User: The target is human histone acetyltransferase HTATIP: GSSGSSGGEIIEGCRLPVLRRNQDNEDEWPLAEILSVKDISGRKLFYVHYIDFNRRLDEWVTHERLDLKKIQFPKKEAKTPSGPSSG

The starting design is a 93-residue minibinder: PSERNERRARAIIAELGINEEEHPELVELVRDTVRIPRRRADEEEQRRRGGGSAAAAEAEFRRWVLRLLRPLIRDLKERLREERALRRAQQQQ

Folding the sequences together gives this model.
Amino acid sequence: GSSGSSGGEIIEGCRLPVLRRNQDNEDEWPLAEILSVKDISGRKLFYVHYIDFNRRLDEWVTHERLDLKKIQFPKKEAKTPSGPSSG
Amino acid sequence: PSERNERRARAIIAELGINEEEHPELVELVRDTVRIPRRRADEEEQRRRGGGSAAAAEAEFRRWVLRLLRPLIRDLKERLREERALRRAQQQQ
């Protein structure tokens, strides 16, 4: 059993909603981008930047704060079709 | 470069009171945090908030990283201690 159950590997460049508590003590799920991934003694930490938020609000979070059902994986930069001769 | 990042990391490690022998993984977490690329605009803003002084800008950076890491490091130390205690208890059974 392997890759099918996880829905893909979380890597730098992924975007997904991340649970945070705002200044009104309410939970919200702003979209964030993962800038770094770290594994500490089997525990994964994700450095997230909340899209359109000030970088001072960046933080390390654990997997329970990630909405993995809505993860967006980074795509390779699309090459312009000016160069492809075959697929 | 790496020398600036290492100097910054060392100051933060010392302020957080992280024992490198006991928690080398937390030292690496600080290093990774310091290495995360910063936009040029963010660095310019830190200089402005420090009144244009390089020393004040470094203090602003350190304060920001400490705010980011202090509660996380505290929580991670607690969890690591609990995991070690659980492991020892399981080995005694």

Where do they meet?

Advisor: Every structure and binding effect here is predicted, not measured. Binder helices 2 and 3 lie across the target's strands. Binder Leu29, Thr33 and Leu72 meet target Trp60, Ile36 rests on target Tyr47, and Asp32 pairs with target Lys38. Binder Pro37 and Trp64 reach target Arg55 and Arg56, on a helix.

User: State how p.Glu28Ser, p.Leu29Pro and p.Leu69Ile alter the interaction.

Advisor: The predicted interaction is greatly diminished, with no reliable pose. Binder Glu28 and Leu69 only graze the target, but Leu29 nestles against target Ile40, Leu45 and Trp60. Proline probably costs that packing and distorts helix 2.

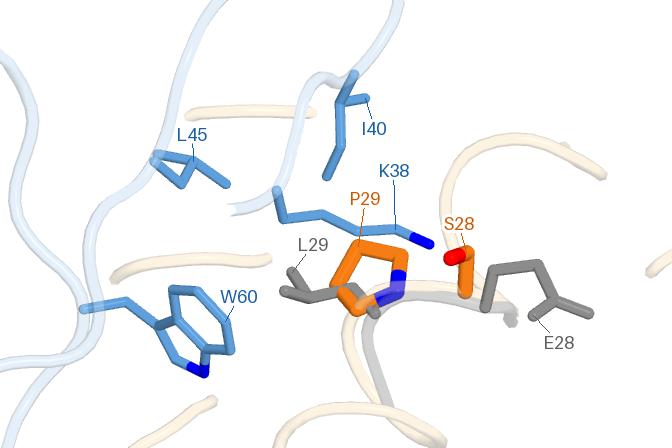
p.Leu29Pro and p.Glu28Ser overlaid on the earlier pose, with old side chains gray, new ones orange, and target Lys38, Ile40, Leu45 and Trp60 blue. Each close-up shows one of several predicted models, with close polar atoms joined by dashes; the text counts only contacts that most of the models share.

User: Does the p.Ile36Met, p.Leu68Ile, p.Leu80His variant improve binding?

Advisor: No, a large predicted regression. Binder residue 36 trades target Leu35 for Trp60, residue 68 shifts from target Glu59 to Tyr47, and His80 finds no steady partner. Binder Pro37 also loses its backbone hydrogen bond to target Arg55, suggesting that helix 2 sits differently.

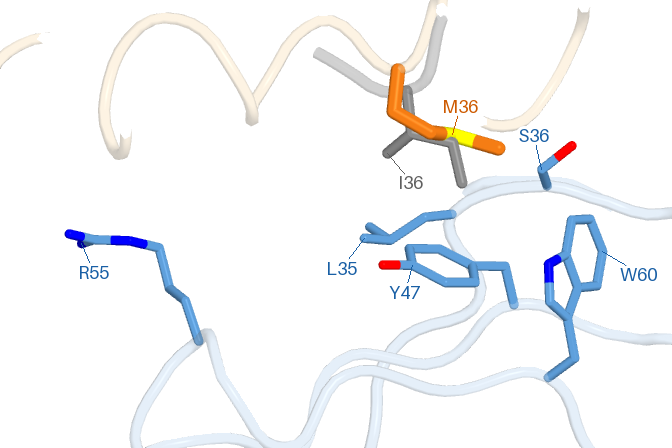
p.Ile36Met beside target Leu35, Tyr47 and Trp60.

User: Is it true that p.Trp64Tyr with p.Leu76Gly leaves binding unaffected?

Advisor: No, predicted binding drops sharply, and the binder's placement becomes uncertain. Its Trp64 normally lies against target Arg56 and hydrogen-bonds to that backbone. Binder Leu76 makes only light contact, but flexible glycine may destabilize helix 3.

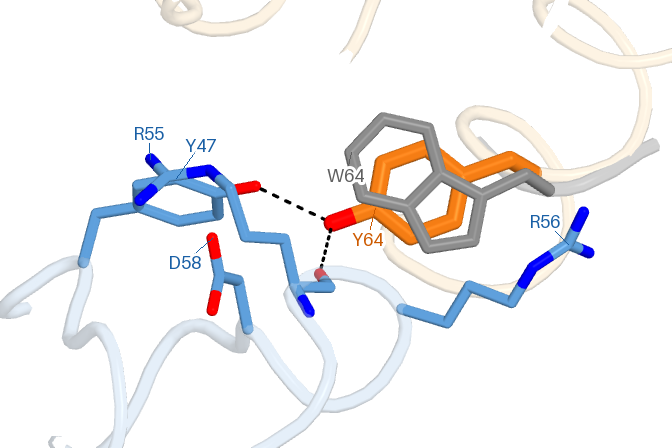
p.Trp64Tyr near target Arg55 and Arg56.

User: How do p.Leu69Phe and p.Glu83Met alter the interaction?

Advisor: It is expected to weaken greatly, and no dependable pose emerges. Methionine cannot keep binder Glu83's salt bridge to target Arg43, and phenylalanine may crowd a position that only brushes target Trp60.

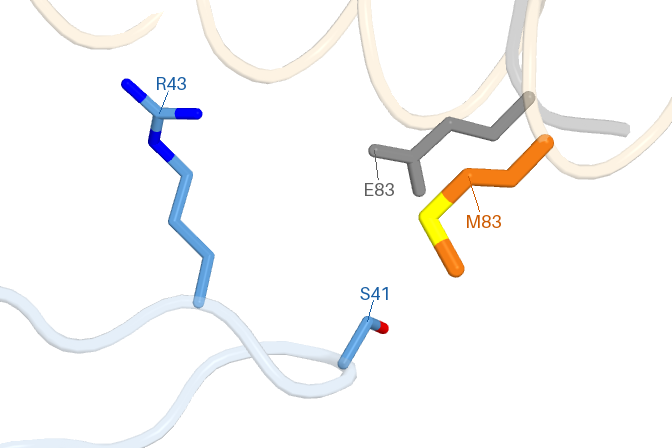
p.Glu83Met beside target Ser41 and Arg43.

User: Is p.Asp32Gln with p.Leu69Met an improvement?

Advisor: No, a severe computed regression, without a trustworthy pose. Neutral glutamine gives up the charge that pairs binder Asp32 with target Lys38. That is a plausible cause, though replacing binder Leu69 may also matter.

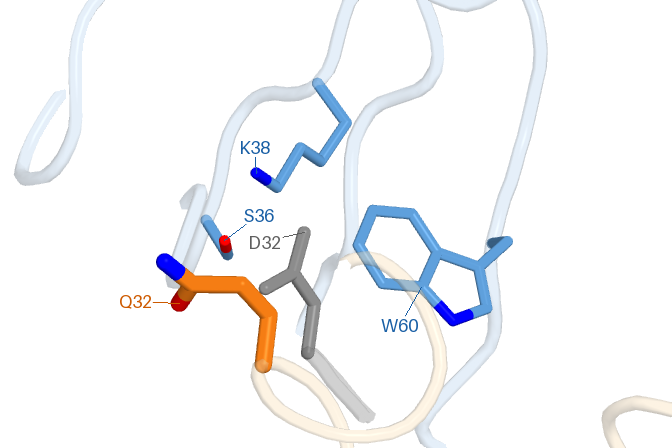
p.Asp32Gln near target Ser36 and Lys38.

User: Would p.Asp32Arg, p.Asp42Glu and p.Leu68Ser leave binding unaffected?

Advisor: No, modelled binding falls steeply, with no convincing placement. Arginine puts a positive charge opposite target Lys38, probably repelling it. Serine removes the bulk that meets target Glu59, while glutamate lengthens the acid beside target Arg55.

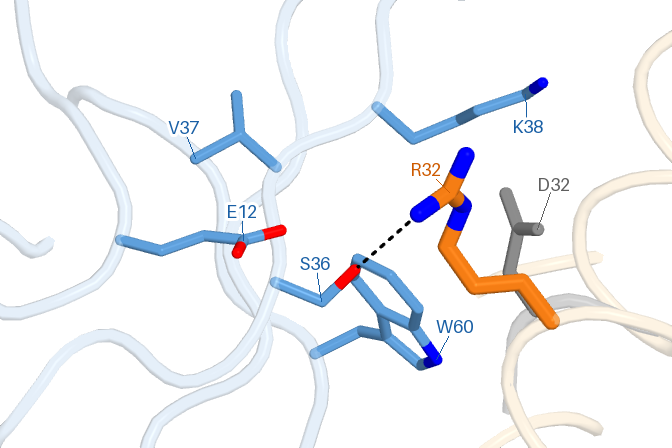
p.Asp32Arg near target Ser36, Lys38 and Trp60.

User: State the effect of p.Leu29Thr, p.Trp64Glu and p.Arg79Tyr.

Advisor: The predicted interaction is diminished. The smaller binder Thr29 keeps target Trp60 but exchanges Ile40 and Leu45 for Lys38, and binder Glu64 scarcely reaches target Arg56. Binder Tyr79 gains a hydrogen bond to target Ser41's backbone, apparently too little compensation.

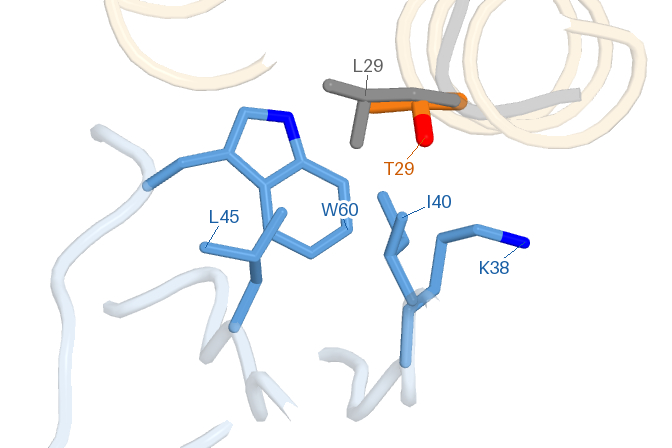
p.Leu29Thr among target Lys38, Ile40, Leu45 and Trp60.

User: Does p.Glu25Ala with p.Leu76Glu improve binding?

Advisor: No, a predicted regression. Binder Glu76 hydrogen-bonds to target Ser41, but positions 25 and 29 both lose packing against target Ile40. A charge may be poorly suited to this hydrophobic patch.

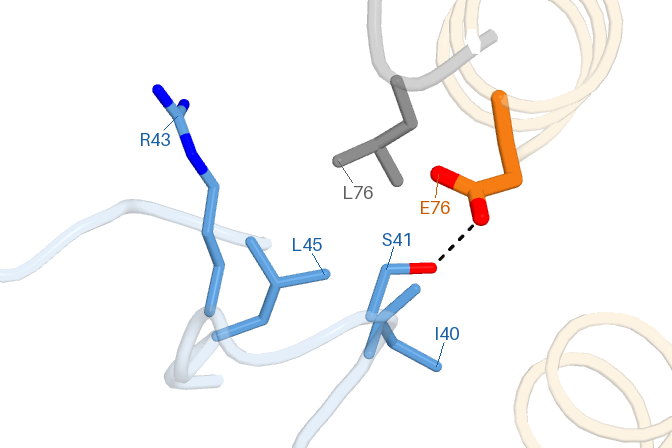
p.Leu76Glu beside target Ile40, Ser41 and Leu45.

User: Is binding unaffected by p.Glu28Asp with p.Pro37Gln?

Advisor: No, predicted binding rises, and this variant replaces the starting design as the current lead. Binder Asp28 forms a salt bridge with target Lys38, which glutamate only skims. Where proline offers a backbone hydrogen bond to target Arg55, binder Gln37 hydrogen-bonds to target Tyr47 and Asp58, plausibly because its amide both donates and accepts. Binder Arg40 also gains target His49. Either substitution could be responsible.

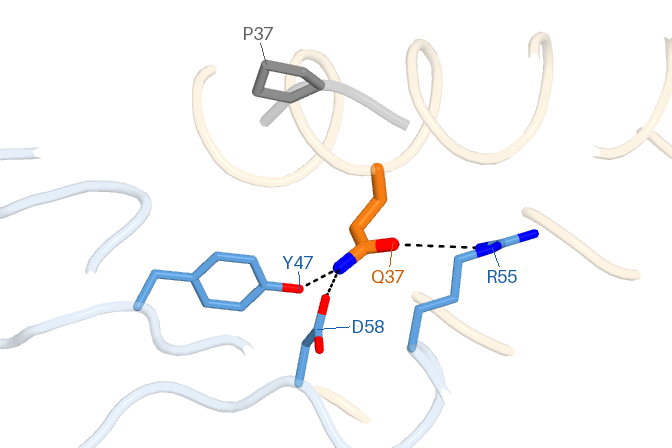
p.Pro37Gln near target Tyr47, Arg55 and Asp58, with the old binder overlaid on the new pose.

User: How do p.Leu29Asn and p.Gln37Lys change the interaction?

Advisor: The modelled interaction is much weaker than the current lead's, and its geometry is unresolved. Polar asparagine probably suits target Ile40 and Trp60 less than leucine does, and lysine cannot accept hydrogen bonds as glutamine can.

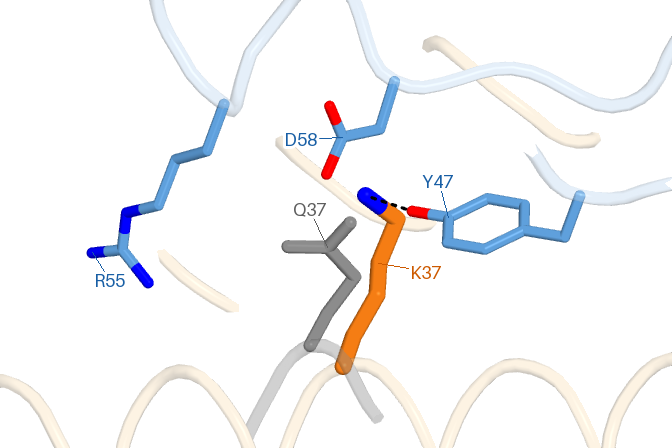
p.Gln37Lys beside target Tyr47 and Asp58.

User: Does p.Gln37His with p.Glu83Gln represent an improvement?

Advisor: No, a computed regression. Binder His37 keeps the hydrogen bond to target Tyr47 but loses the one to Asp58, perhaps because a rigid ring cannot reach both. Binder residue 83 grazes target Ser41 either way.

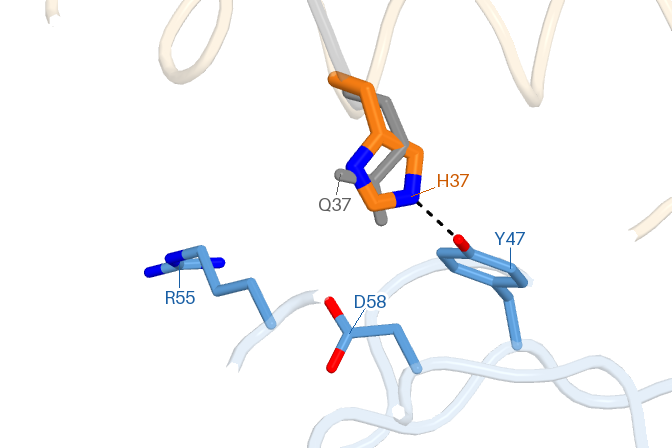
p.Gln37His beside target Tyr47 and Asp58.

User: Is it true that p.Asp28Ala with p.Leu29Ala makes no difference?

Advisor: No, expected binding drops heavily, leaving no credible pose. Alanine can neither pair with target Lys38 nor, presumably, fill leucine's space against target Ile40 and Trp60.

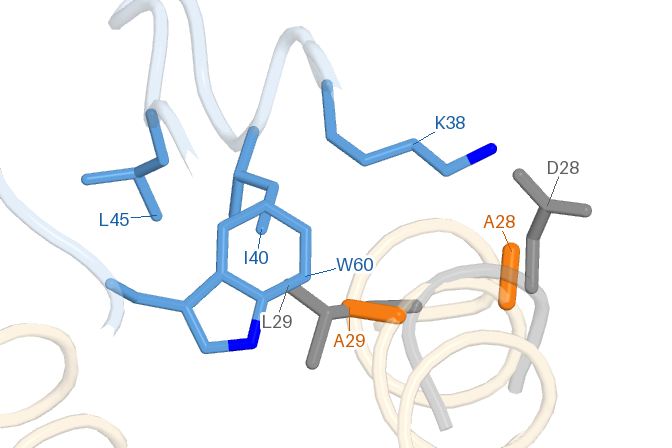
p.Leu29Ala and p.Asp28Ala near target Lys38, Ile40 and Trp60.

User: State how p.Leu68Met and p.Arg79Phe alter the interaction.

Advisor: The predicted interaction is enhanced, and both helix 3 substitutions join the current lead. Binder Phe79 lies against target Ser41 and Arg43, plausibly relieving repulsion between two arginines. Binder Met68 keeps target Tyr47 but leaves Glu59, and binder Leu80 gains target Ile40. Neither substitution's share is isolated.

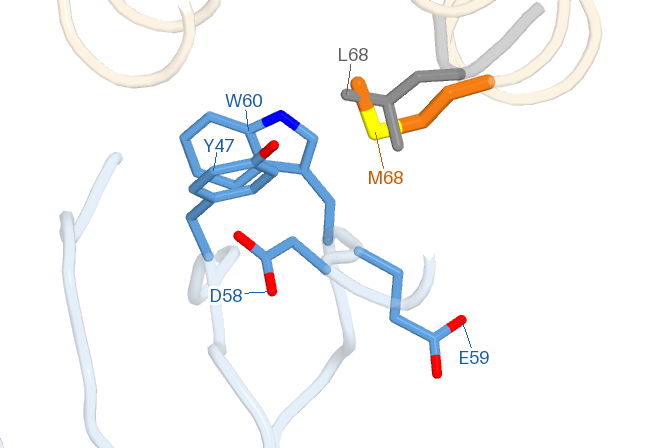
p.Leu68Met among target Tyr47, Glu59 and Trp60.

User: Do p.Ala11Pro, p.Ala41Val and p.Trp64Asn improve binding?

Advisor: No, a predicted regression. Binder residue 64 loses its hold on target Arg56, while Val41 misses target Arg55 and binder Glu44 loses its salt bridge there. Binder Pro11, off the interface, may strain helix 1.

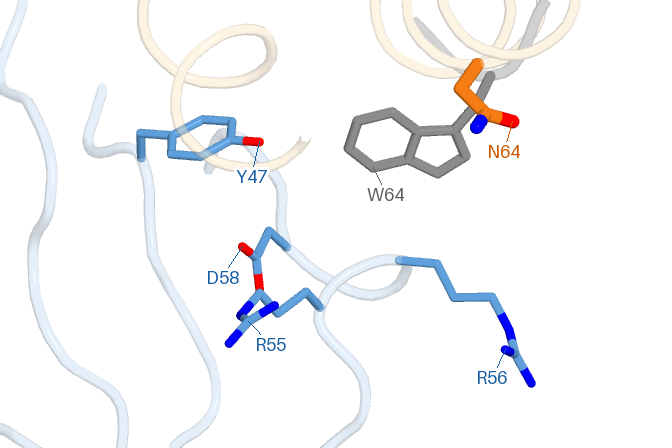
p.Trp64Asn near target Arg55 and Arg56.

User: Would p.Thr33Val, p.Ala41Trp and p.Leu72Phe leave binding unchanged?

Advisor: No, computed binding drops sharply. Valine lacks the hydroxyl of binder Thr33, and the hydrogen bond to target Trp60 disappears. Binder Trp41 leans on target Arg55, and Phe72 retains target Leu45 and Trp60. The lost bond or the added bulk could be to blame.

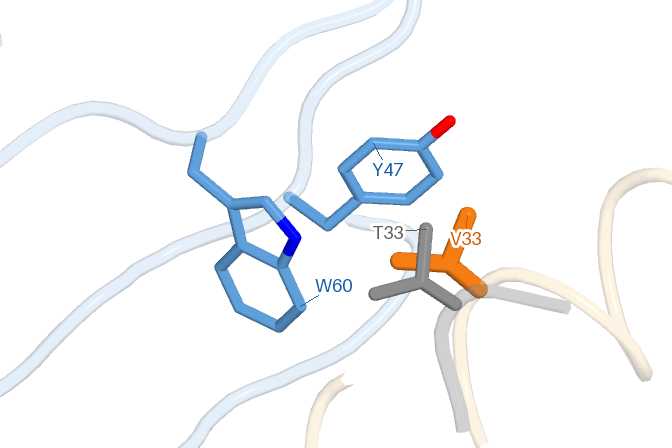
p.Thr33Val beside target Tyr47 and Trp60.

User: What do p.Ala14Arg, p.Arg40Leu and p.Trp64Asn do to the interaction?

Advisor: They are predicted to enhance it, and all three enter the current lead. Binder Leu40 gives up target Leu35, His49 and Asp58 but stays against Arg55, now without a like charge, which may help. Binder Met68 gains target Asp58 and Glu59, while binder Arg14 has no steady contact. Here binder Asn64 does touch target Arg56, so its effect seems to depend on the accompanying substitutions.

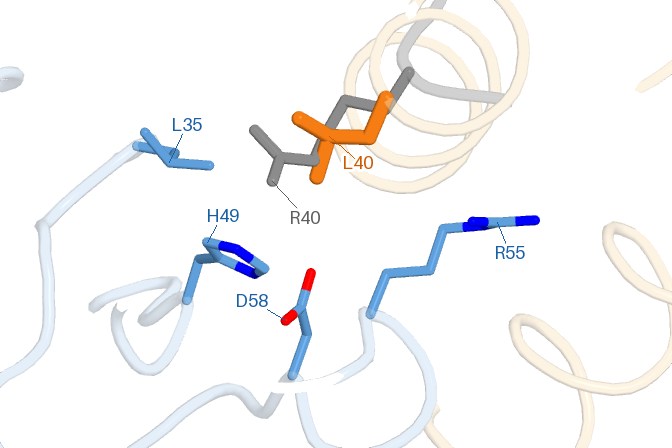
p.Arg40Leu near target Leu35, His49, Arg55 and Asp58.

User: Is the p.Gln37Ala, p.Asp42Glu, p.Phe79Trp variant an improvement?

Advisor: No, a modelled regression. Alanine removes binder Gln37's hydrogen bonds to target Tyr47, Asp58 and the Arg55 backbone. Binder Trp79 adds contact with target Ser41, seemingly not enough, and binder Glu42 stays out of steady contact.

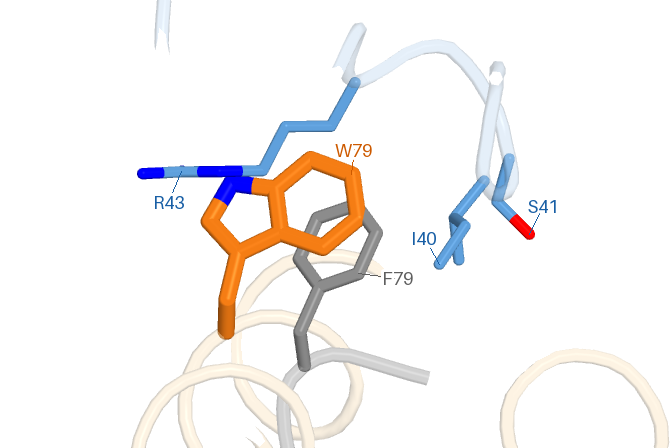
p.Phe79Trp beside target Ile40, Ser41 and Arg43.

User: Is it true that p.Leu29Lys with p.Leu80Arg leaves binding unaffected?

Advisor: No, predicted binding falls greatly, with no reliable pose. Binder Leu29 rests on target Lys38 and Trp60, and binder Leu80 on target Ile40. Positive charges probably fit these nonpolar contacts poorly, especially beside a lysine.

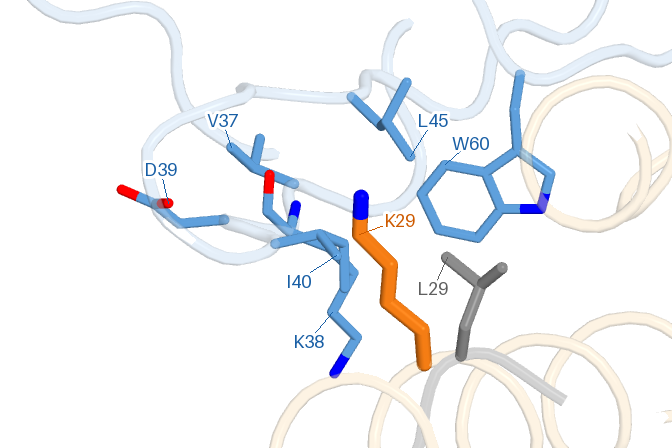
p.Leu29Lys overlaid on the earlier pose, near target Lys38, Ile40 and Trp60.

User: Which design is best overall?

Advisor: The current lead, predicted to bind far better than the start. It carries p.Ala14Arg, p.Glu28Asp, p.Pro37Gln, p.Arg40Leu, p.Trp64Asn, p.Leu68Met and p.Arg79Phe: PSERNERRARAIIRELGINEEEHPELVDLVRDTVRIQRRLADEEEQRRRGGGSAAAAEAEFRRNVLRMLRPLIRDLKEFLREERALRRAQQQQ

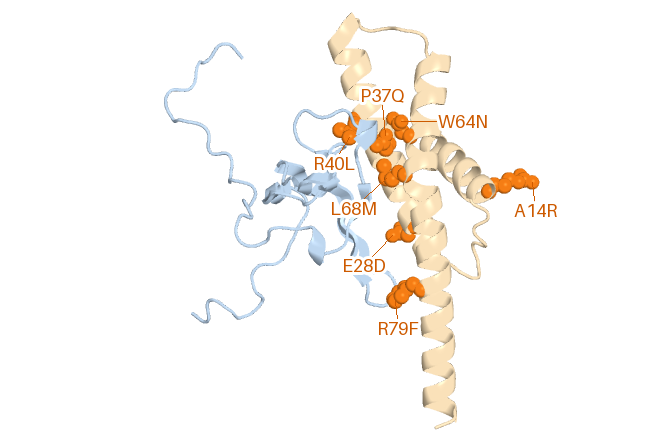
The final complex, with the target pale blue, the binder pale orange and the substituted side chains as orange spheres.

User: What does this target want from a binder?

Advisor: Substitutions come in groups here, so individual roles are inferred. On binder helix 2, the predictions favor leucine at 29 and a hydroxyl at 33 against target Trp60, aspartates at 28 and 32 for target Lys38, and glutamine at 37 linking target Tyr47 and Asp58. On helix 3, they favor flexible methionine at 68, with leucines at 72, 76 and 80 over target Trp60, Leu45 and Ile40. Beside target Arg55 and Arg43, they prefer binder Leu40 and Phe79 to arginines, while binder Glu44 and Glu60 offset Arg55's charge. They disfavor proline within these helices, small or polar replacements for the interface leucines, and positive charges facing target Lys38.